# Single Mutations in an Antibody Fv Modelled Against a DUF2795 Protein

The target was a DUF2795 domain-containing protein from *Massilia*.

Target sequence: MAHANPFQIQKFLKGVDYPANKAALIANARKLGADENVCASLDALPDEEFQTPAEVSQAFKGPDDD

Starting Fv, with each chain numbered sequentially: VH: QVQLVQSGAEVKKPGASVKVSCKASGYTSTDYYMHWVRQAPGQGLEWMGYILTYNGETKYNEKFRGKATMTSDTSASTAYMELSSLRSDDTAVYYCARNDLDDPYAQYWGQGTTVTVSS VL: DIVMTQSPSTLSASVGDRVTITCKASQDVKDLLAWYQQKPGKAPKLLISDADTLESGVPSRFSGSGSGTEFTLTISSLQPDDFATYFCQQDNPLPLTFGQGTKLEIK

Predicted complex (target, then binder):
């Protein structure tokens, strides 16, 4: 499981037009050069339409969140 | 004029607690990560954790779990860090540092708050 | 936790010198590395992000390079304002960790 921090993920979402779903986030991340760990972290997000960058950050979960 | 202004120096006895504040001004966004970083006298920097101001979610460096409690008041543009059960080795300068949601590096730092714990 | 090790711990140099500070990570951190400058009694100031990206307002005499486990900060022609302590910081994974610092002193 990837333990990427959420603020590093957000740099690969610069320029996303919200609202956006996971597929749009992943496409933007690949365009900006994200590696497979970043893309896997994005794929682990809930299947929903995100309205803002803050909603994406809120939805991000790490397995060691305690 | 983007600024983080921290509360003033504190002198405490062992066993007490202290709450440091960090007020943000000159920003257009209220949603960001606020980090806390400590620097003991003559030492390097230690990352203590962050708070996401959007929802109050925190992530702590395990070294500081139970020692530090981070909170925020978005209406006051202020983040707080409380240190409990102070010991002399908690003597340090404590910085707040902010990264915006799309910028993973902390560009803005507070001036630091010196906390001194002595008998 | 990723250990960041800087060398040298102290560096003496004269105005006009070219100086190089090295940072080694205990694991591959890709290019997710920042450099900070700190003067006595002041907060750290971000100089370099993503190993080699110069932050806005930072003089062009500063540059960064490296990837993976070995990184360098270079000051091409040292100025009086550059005498300070420099820290590297890896920015993923958590916990974020800093190097122990390199103090750059006037010779």
């Amino acid at each position: 499981m990837a333990h990427a921090n959420p603020f590093q993920i957000q740099k690969f979402l610069k320029g996303v037009d919200y609202p956006a779903n996971k597929a749009a986030l992943i496409a933007n991340a690949r365009k900006l050069g994200a590696d497979e760990n970043v893309c896997a972290s994005l794929d682990a997000l809930p299947d929903e339409e995100f309205q803002t960058p803050a909603e994406v950050s809120q939805a991000f979960k790490g397995p060691d969140d305690d | 004029q983007v600024q983080l202004v921290q509360s003033g120096a504190e002198v405490k006895k062992p066993g007490a607690s202290v709450k440091v504040s960090c007020k943000a001004s000159g920003y257009t966004s209220t949603d960001y990560y606020m980090h806390w970083v400590r620097q003991a006298p003559g030492q390097g920097l230690e990352w203590m954790g962050y708070i996401l101001t959007y929802n109050g979610e925190t992530k702590y460096n395990e070294k500081f779990r139970g020692k530090a409690t981070m909170t925020s008041d978005t209406s006051a543009s202020t983040a707080y860090m409380e240190l409990s059960s102070l010991r002399s080795d908690d003597t340090a300068v404590y910085y707040c540092a902010r990264n915006d949601l799309d910028d993973p590096y902390a560009q803005y730092w507070g001036q630091g708050t010196t906390v001194t714990v002595s008998s | 936790d990723i250990v960041m090790t800087q060398s040298p711990s102290t560096l003496s140099a004269s105005v006009g010198d070219r100086v190089t500070i090295t940072c080694k990570a205990s694991q591959d951190v890709k290019d997710l590395l920042a450099w900070y400058q700190q003067k006595p009694g002041k907060a750290p100031k971000l100089l370099i992000s993503d190993a080699d990206t110069l932050e806005s307002g930072v003089p062009s005499r500063f540059s960064g390079s490296g990837s993976g486990t070995e990184f360098t900060l270079t000051i091409s022609s040292l100025q009086p304002d550059d005498f300070a302590t420099y820290f590297c910081q890896q920015d993923n994974p958590l916990p974020l960790t800093f190097g122990q610092g390199t103090k750059l002193e006037i010779k």

All structures and changes in binding described here were predicted by computation, and none was measured.

## 1. Light Pro93Asn

The light Pro93Asn mutant was predicted to bind better than the starting Fv. In CDR-L3, proline had only grazed target His3, and asparagine lay just as loosely against target Asn5. The clearer gains were in the heavy chain, where Tyr33 packed against target Gln10, while Asn99 and the backbone of Asp100 formed hydrogen bonds to it. Relieving proline's backbone constraint may have let the Fv settle differently. This mutant became the template, the best design so far and the basis for further mutation and comparison.

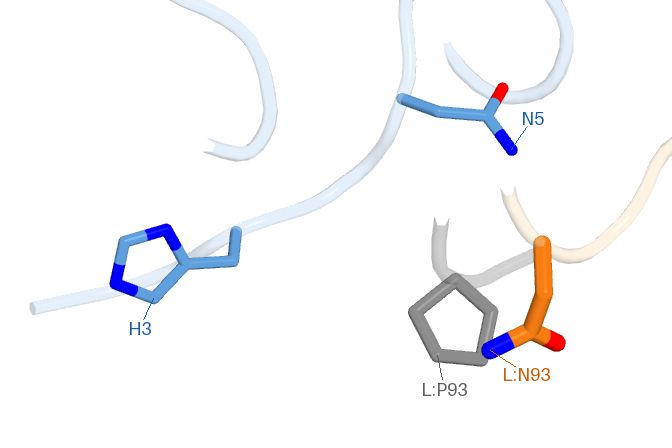
Light Pro93Asn beside target His3 and Asn5, with the old side chain in gray, the new one in orange and target residues in blue. In every panel, a dashed line is a polar contact in that particular model; the description keeps to bonds found in a majority of the models.

## 2. Heavy Leu101Asn

With heavy Leu101Asn, the Fv was predicted to bind far worse. This CDR-H3 leucine had rested against the helical target residues Pro53 and Ala54, while its backbone hydrogen-bonded to target Gln10. The mutant could not be placed reliably, leaving its contacts unknown. A polar amide was probably a poor substitute for leucine against these small nonpolar side chains.

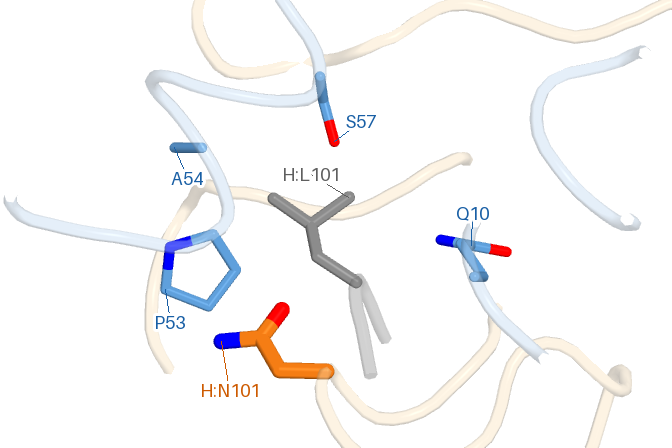
Heavy Leu101Asn, laid onto the template's pose, with target Gln10, Pro53, Ala54 and Ser57.

## 3. Heavy Pro104Thr

Heavy Pro104Thr, also in CDR-H3, was predicted to bind worse. Proline had lain across Phe7, Gln10 and Lys11 of a target helix, whereas threonine reached only Phe7. Heavy Asn99 also exchanged its hydrogen bond to target Gln10 for contact with Phe7. The proline ring may both have supplied packing surface and held the loop in shape.

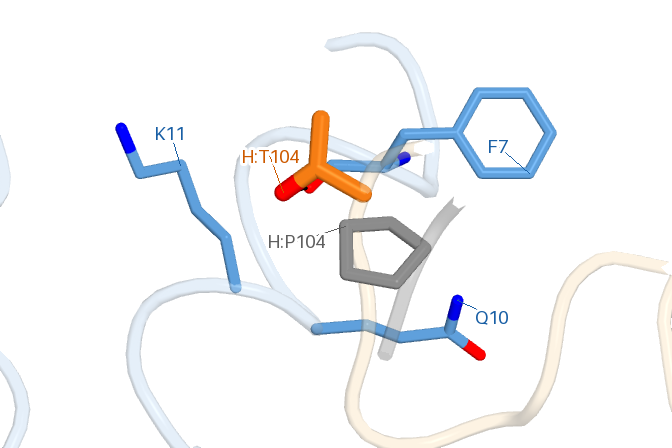
Heavy Pro104Thr with target Phe7, Gln10 and Lys11.

## 4. Light Leu32His

In CDR-L1, light Leu32His gave a mutant predicted to bind worse. Leucine had contacted target Gln8 and Lys11. Histidine stayed against Gln8 and hydrogen-bonded to it but lost Lys11, and light Asp91 lost its contact with target Phe7. The new polar bond apparently did not repay the lost packing.

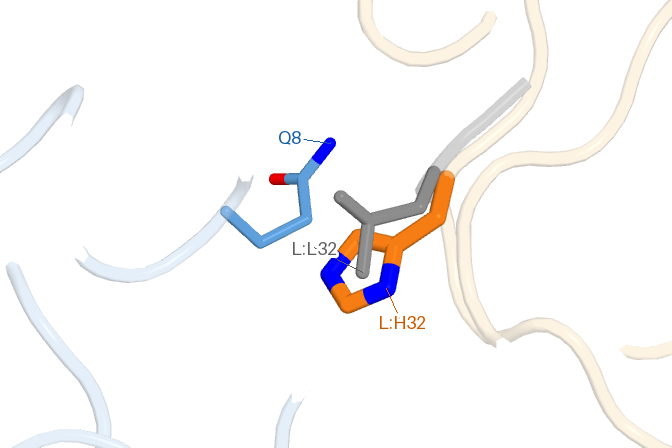
Light Leu32His near target Gln8, with the template laid onto the mutant's pose.

## 5. Heavy Asn99Tyr

The Fv carrying heavy Asn99Tyr was predicted to bind worse than the template. The CDR-H3 asparagine had hydrogen-bonded to target Gln10, and no dependable arrangement of the complex emerged with tyrosine. The aromatic ring may have been too large for a site occupied by a short amide.

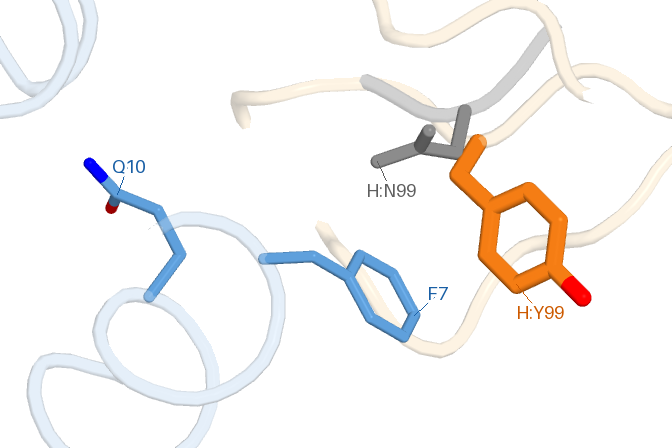
Heavy Asn99Tyr with target Phe7 and Gln10.

## 6. Heavy Asp100Glu

Heavy Asp100Glu was predicted to bind about as well as the template and was not retained. Aspartate had bonded to target Gln10 through the CDR-H3 backbone. Glutamate only skimmed that residue, while heavy Glu57 gained contact with target Lys61. Since the charge was conserved and the original bond had not involved the side chain, its length plausibly mattered little.

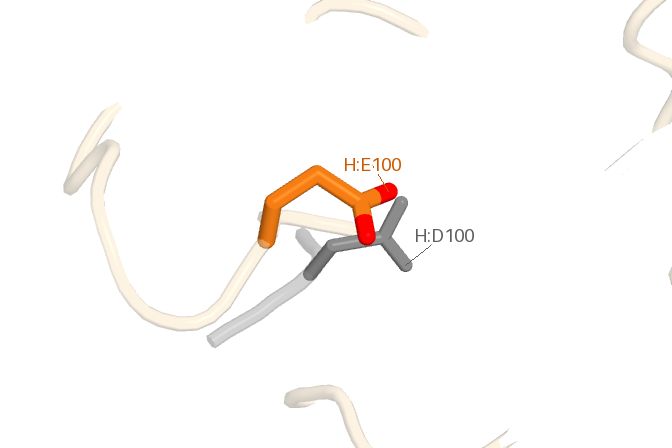
Heavy Asp100Glu, with no target residue near enough to be drawn.

## 7. Light Lys30Arg

The light Lys30Arg mutant was predicted to bind worse. Both residues formed a salt bridge from CDR-L1 to Asp35 in a target loop, so the differences lay elsewhere. Heavy Pro104 and Tyr105 gained contacts with target Gln8, and heavy Glu57 with target Lys61, but heavy Tyr33, Asn99 and Asp100 lost theirs with target Gln10. Accommodating the larger guanidinium group may have shifted the Fv away from Gln10.

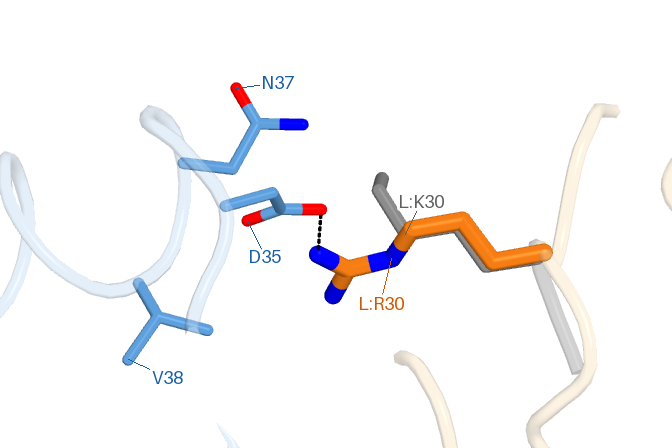
Light Lys30Arg near target Asp35, Asn37 and Val38, with the template laid onto the mutant's pose.

## 8. Light Asp91Ser

Light Asp91Ser was predicted to bind better and became the template. Serine preserved the CDR-L3 backbone hydrogen bond to target Asn5 but gave up aspartate's contact with target Phe7. No new contact explained the gain. One possible reason was the removal of a carboxylate from beside a nonpolar ring, since charged groups are costly to shield from water.

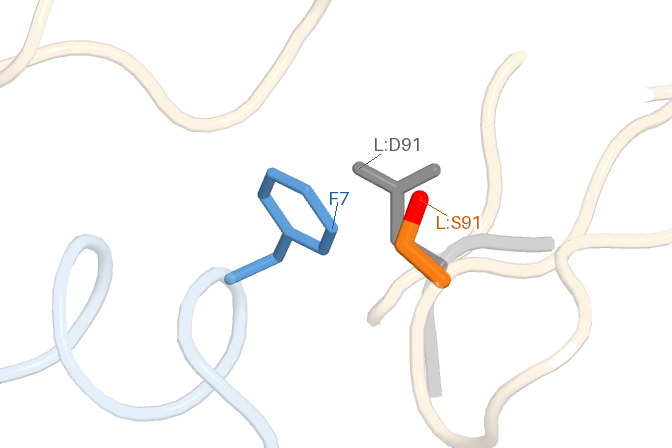
Light Asp91Ser beside target Phe7.

## 9. Light Ser91Gly

At the same position, light Ser91Gly was predicted to bind far worse. The backbone bond to target Asn5 survived, and heavy Lys59 gained contact with target Asp64, so the contacts did not account for the decline. Lacking a side chain, glycine may have loosened the loop or left a gap near target Phe7.

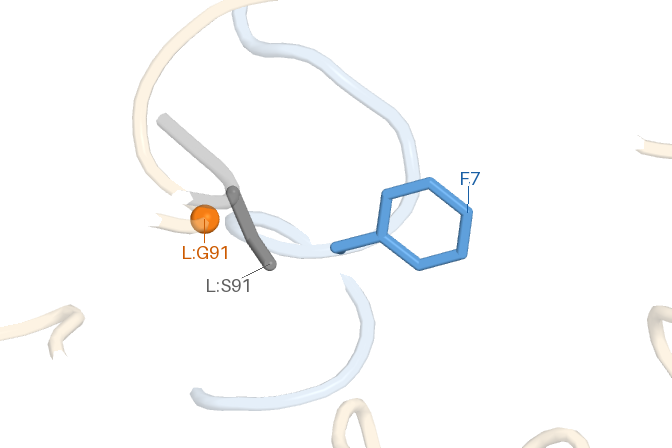
Light Ser91Gly beside target Phe7.

## 10. Light Ser91Ile

The light Ser91Ile mutant was predicted to bind better, and isoleucine replaced serine in the template. The contacts were unchanged, with the backbone still bonded to target Asn5. A branched, nonpolar side chain of moderate size may have steadied the loop and suited the surroundings of target Phe7, although no new packing confirmed this.

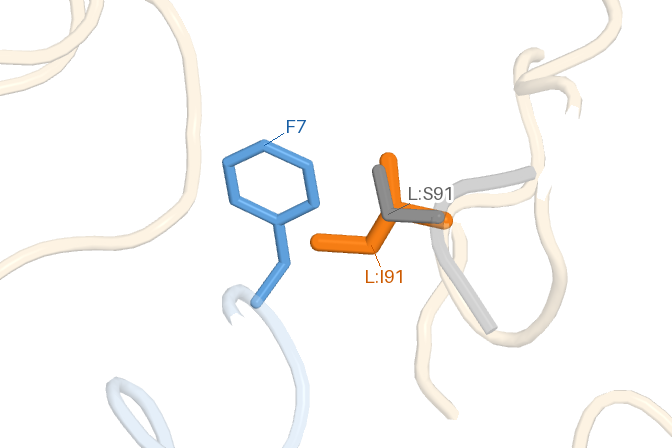
Light Ser91Ile beside target Phe7.

## 11. Heavy Glu57Trp

Heavy Glu57Trp left predicted binding essentially unchanged and was set aside. In CDR-H2, glutamate had made only glancing contact with the target loop residues Phe60 and Lys61. Tryptophan lay against target Gln58 and Lys61, while light Leu32 lost contact with target Gln8. Added aromatic surface against these polar side chains seemed to bring no net benefit.

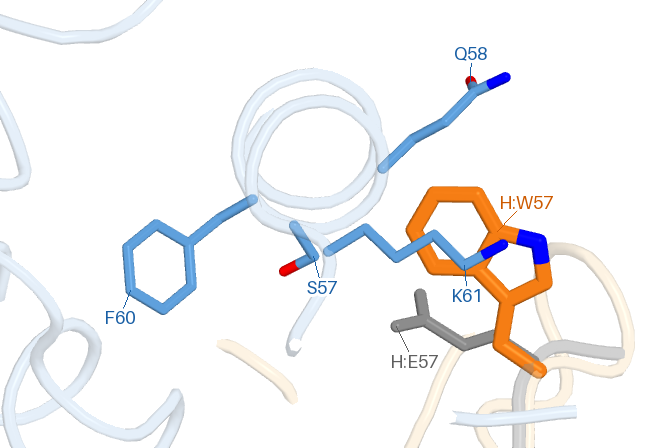
Heavy Glu57Trp with target Ser57, Gln58, Phe60 and Lys61.

## 12. Light Leu94Val

With light Leu94Val in CDR-L3, the Fv was predicted to bind worse. Leucine had covered target Asn5 and Phe7, whereas valine scarcely reached Asn5. New hydrogen bonds, from heavy Tyr54 to target Gln58 and from the light Asn92 backbone to target Gln8, did not compensate. As both side chains were hydrophobic, leucine's advantage probably lay in its reach.

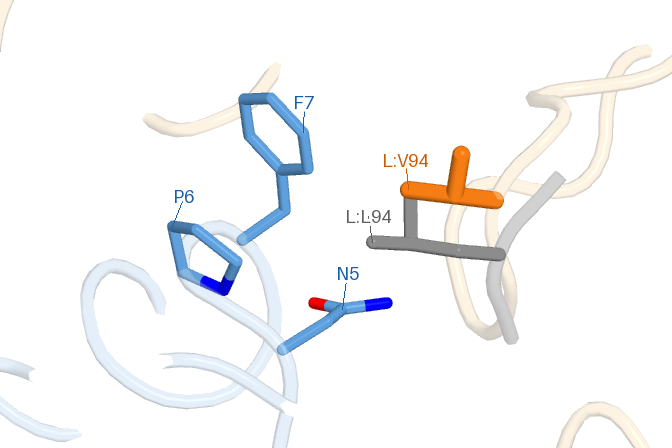
Light Leu94Val with target Asn5, Pro6 and Phe7.

## 13. Light Asp50Tyr

Light Asp50Tyr was predicted to bind far worse. The CDR-L2 aspartate had formed salt bridges with target Lys11 and Lys14, but tyrosine merely leaned against Lys11. Heavy Pro104 and light Leu32 also lost contact with that lysine, although the light Asn92 backbone gained a bond to target Gln8. This basic patch appeared to need a countercharge that a neutral ring could not supply.

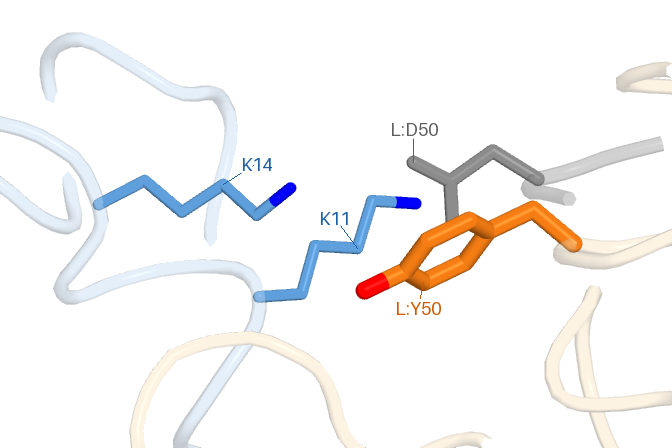
Light Asp50Tyr with target Lys11 and Lys14.

## 14. Light Ile91Asn

The light Ile91Asn mutant was predicted to bind worse. The backbone bond to target Asn5 again persisted, and the contacts offered no explanation. Because the two residues were broadly similar in size, the result suggested a preference for nonpolar character near target Phe7.

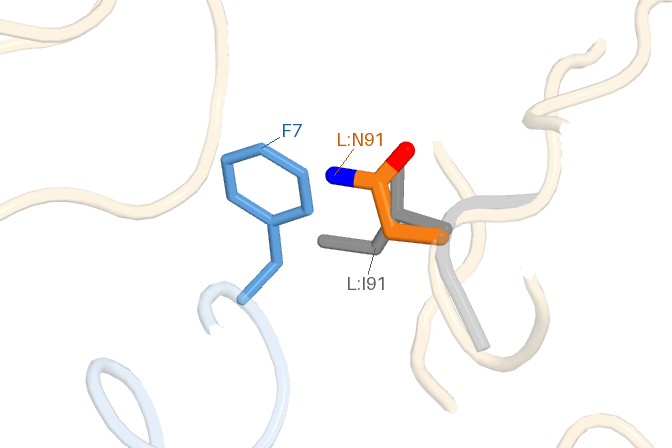
Light Ile91Asn beside target Phe7.

## 15. Heavy Glu57Gln

Heavy Glu57Gln was predicted to bind better and was carried into the template. Where glutamate had only brushed target Phe60 and Lys61, glutamine packed against target Gln58 and Lys61 and hydrogen-bonded to the Gln58 backbone. Heavy Tyr33 and Leu52 gained contacts with target Ser57 and Gln58, respectively, while light Leu32 lost target Gln8. Unlike a carboxylate, an amide can donate a hydrogen bond to a backbone carbonyl. That bond may have been decisive, since tryptophan had reached the same residues without forming it.

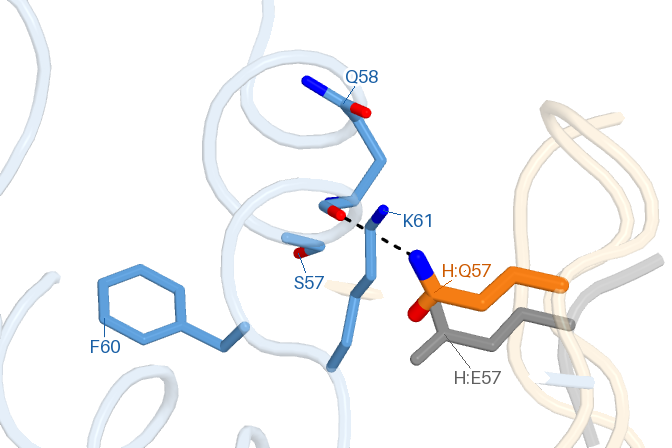
Heavy Glu57Gln with target Ser57, Gln58, Phe60 and Lys61.

## 16. Heavy Tyr54Arg

Heavy Tyr54Arg was predicted to bind neither better nor worse, and the template stood. The CDR-H2 tyrosine had spanned target Ala54, Glu55 and Gln58. Arginine kept Ala54 and Gln58 and hydrogen-bonded to the latter, but heavy Gln57 lost its bond to the Gln58 backbone. Packing elsewhere was both gained and lost, and the changes seemed to cancel.

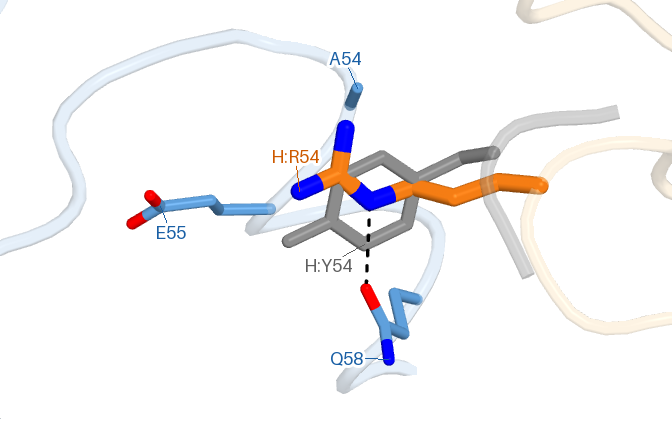
Heavy Tyr54Arg with target Ala54, Glu55 and Gln58.

## 17. Heavy Asn99Gln

The heavy Asn99Gln mutant was predicted to bind far worse. Glutamine retained the hydrogen bond to target Gln10 and added contact with target Phe7, and light Leu32 regained target Gln8. However, heavy Gln57 lost both its bond and its packing with target Gln58. The extra methylene may have displaced the heavy chain, which, together with the tyrosine mutant, suggested little room at heavy position 99.

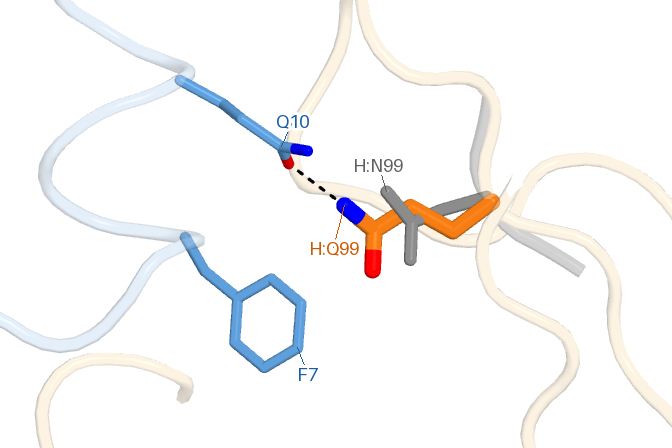
Heavy Asn99Gln with target Phe7 and Gln10.

## 18. Light Ile91Tyr

With light Ile91Tyr, the Fv was predicted to bind far worse. Tyrosine made only marginal contact with target Asn5, Phe7 and Gln8, and it lost the backbone bond to Asn5 that every other residue tried here had kept. Heavy Gln57 also disengaged from target Gln58. A salt bridge from heavy Asp103 to target Lys14 and renewed contact between light Leu32 and target Gln8 did not offset these losses. The ring was probably too bulky for the site.

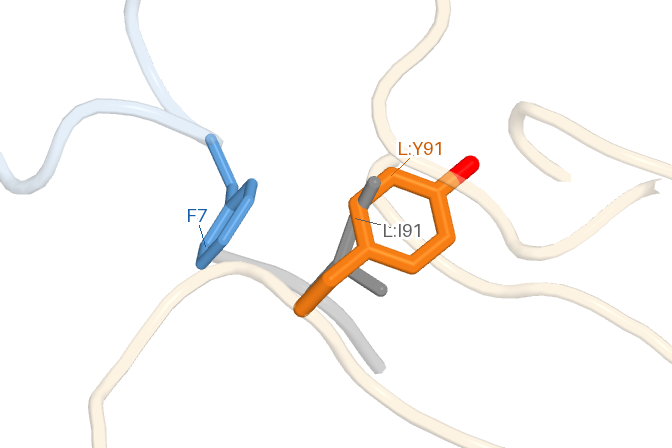
Light Ile91Tyr beside target Phe7.

## The resulting design and the target's preferences

The best design combined light Asp91Ile/Pro93Asn with heavy Glu57Gln. It was predicted to bind far better than the starting Fv, although its interface was modelled with only moderate confidence.

Final sequence: VH: QVQLVQSGAEVKKPGASVKVSCKASGYTSTDYYMHWVRQAPGQGLEWMGYILTYNGQTKYNEKFRGKATMTSDTSASTAYMELSSLRSDDTAVYYCARNDLDDPYAQYWGQGTTVTVSS VL: DIVMTQSPSTLSASVGDRVTITCKASQDVKDLLAWYQQKPGKAPKLLISDADTLESGVPSRFSGSGSGTEFTLTISSLQPDDFATYFCQQINNLPLTFGQGTKLEIK

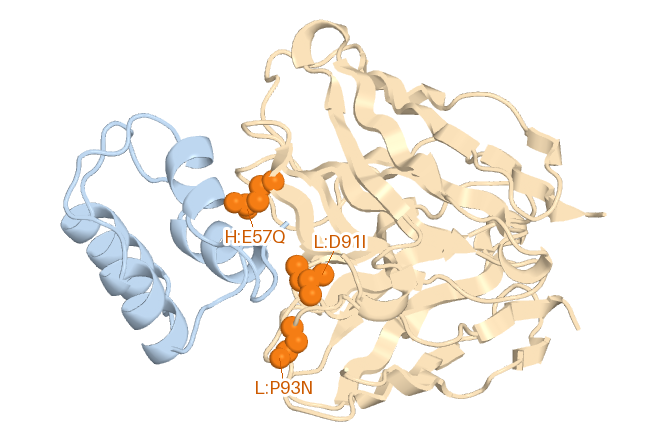
The whole final complex, with the target in pale blue, the Fv in pale orange and side chains that differ from the start as orange spheres.

The predictions favored a closely fitted, largely nonpolar enclosure for target Phe7, formed by heavy Tyr33, His35, Tyr50 and Pro104 with light Leu94 and Leu96. Of these, only Pro104 and Leu94 were varied, and each outperformed its replacement. Leucine was also preferred to the polar alternative tried at heavy 101, against target Pro53 and Ala54, and at light 32, against target Lys11. At light 91, isoleucine did better than polar, charged or aromatic residues or glycine, and at light 93 asparagine did better than proline.

Around this core, the predictions favored specific polar partners: an acid at light 50 for target Lys11, lysine over arginine at light 30, a short amide at heavy 99 for target Gln10, and a neutral amide at heavy 57 for the backbone of target Gln58. Heavy 54 and 100 each tolerated the one substitution tried. The changes to avoid were removing the charge at light 50, shortening the packing leucines or making them polar, enlarging heavy 99, and placing glycine or a bulky ring at light 91.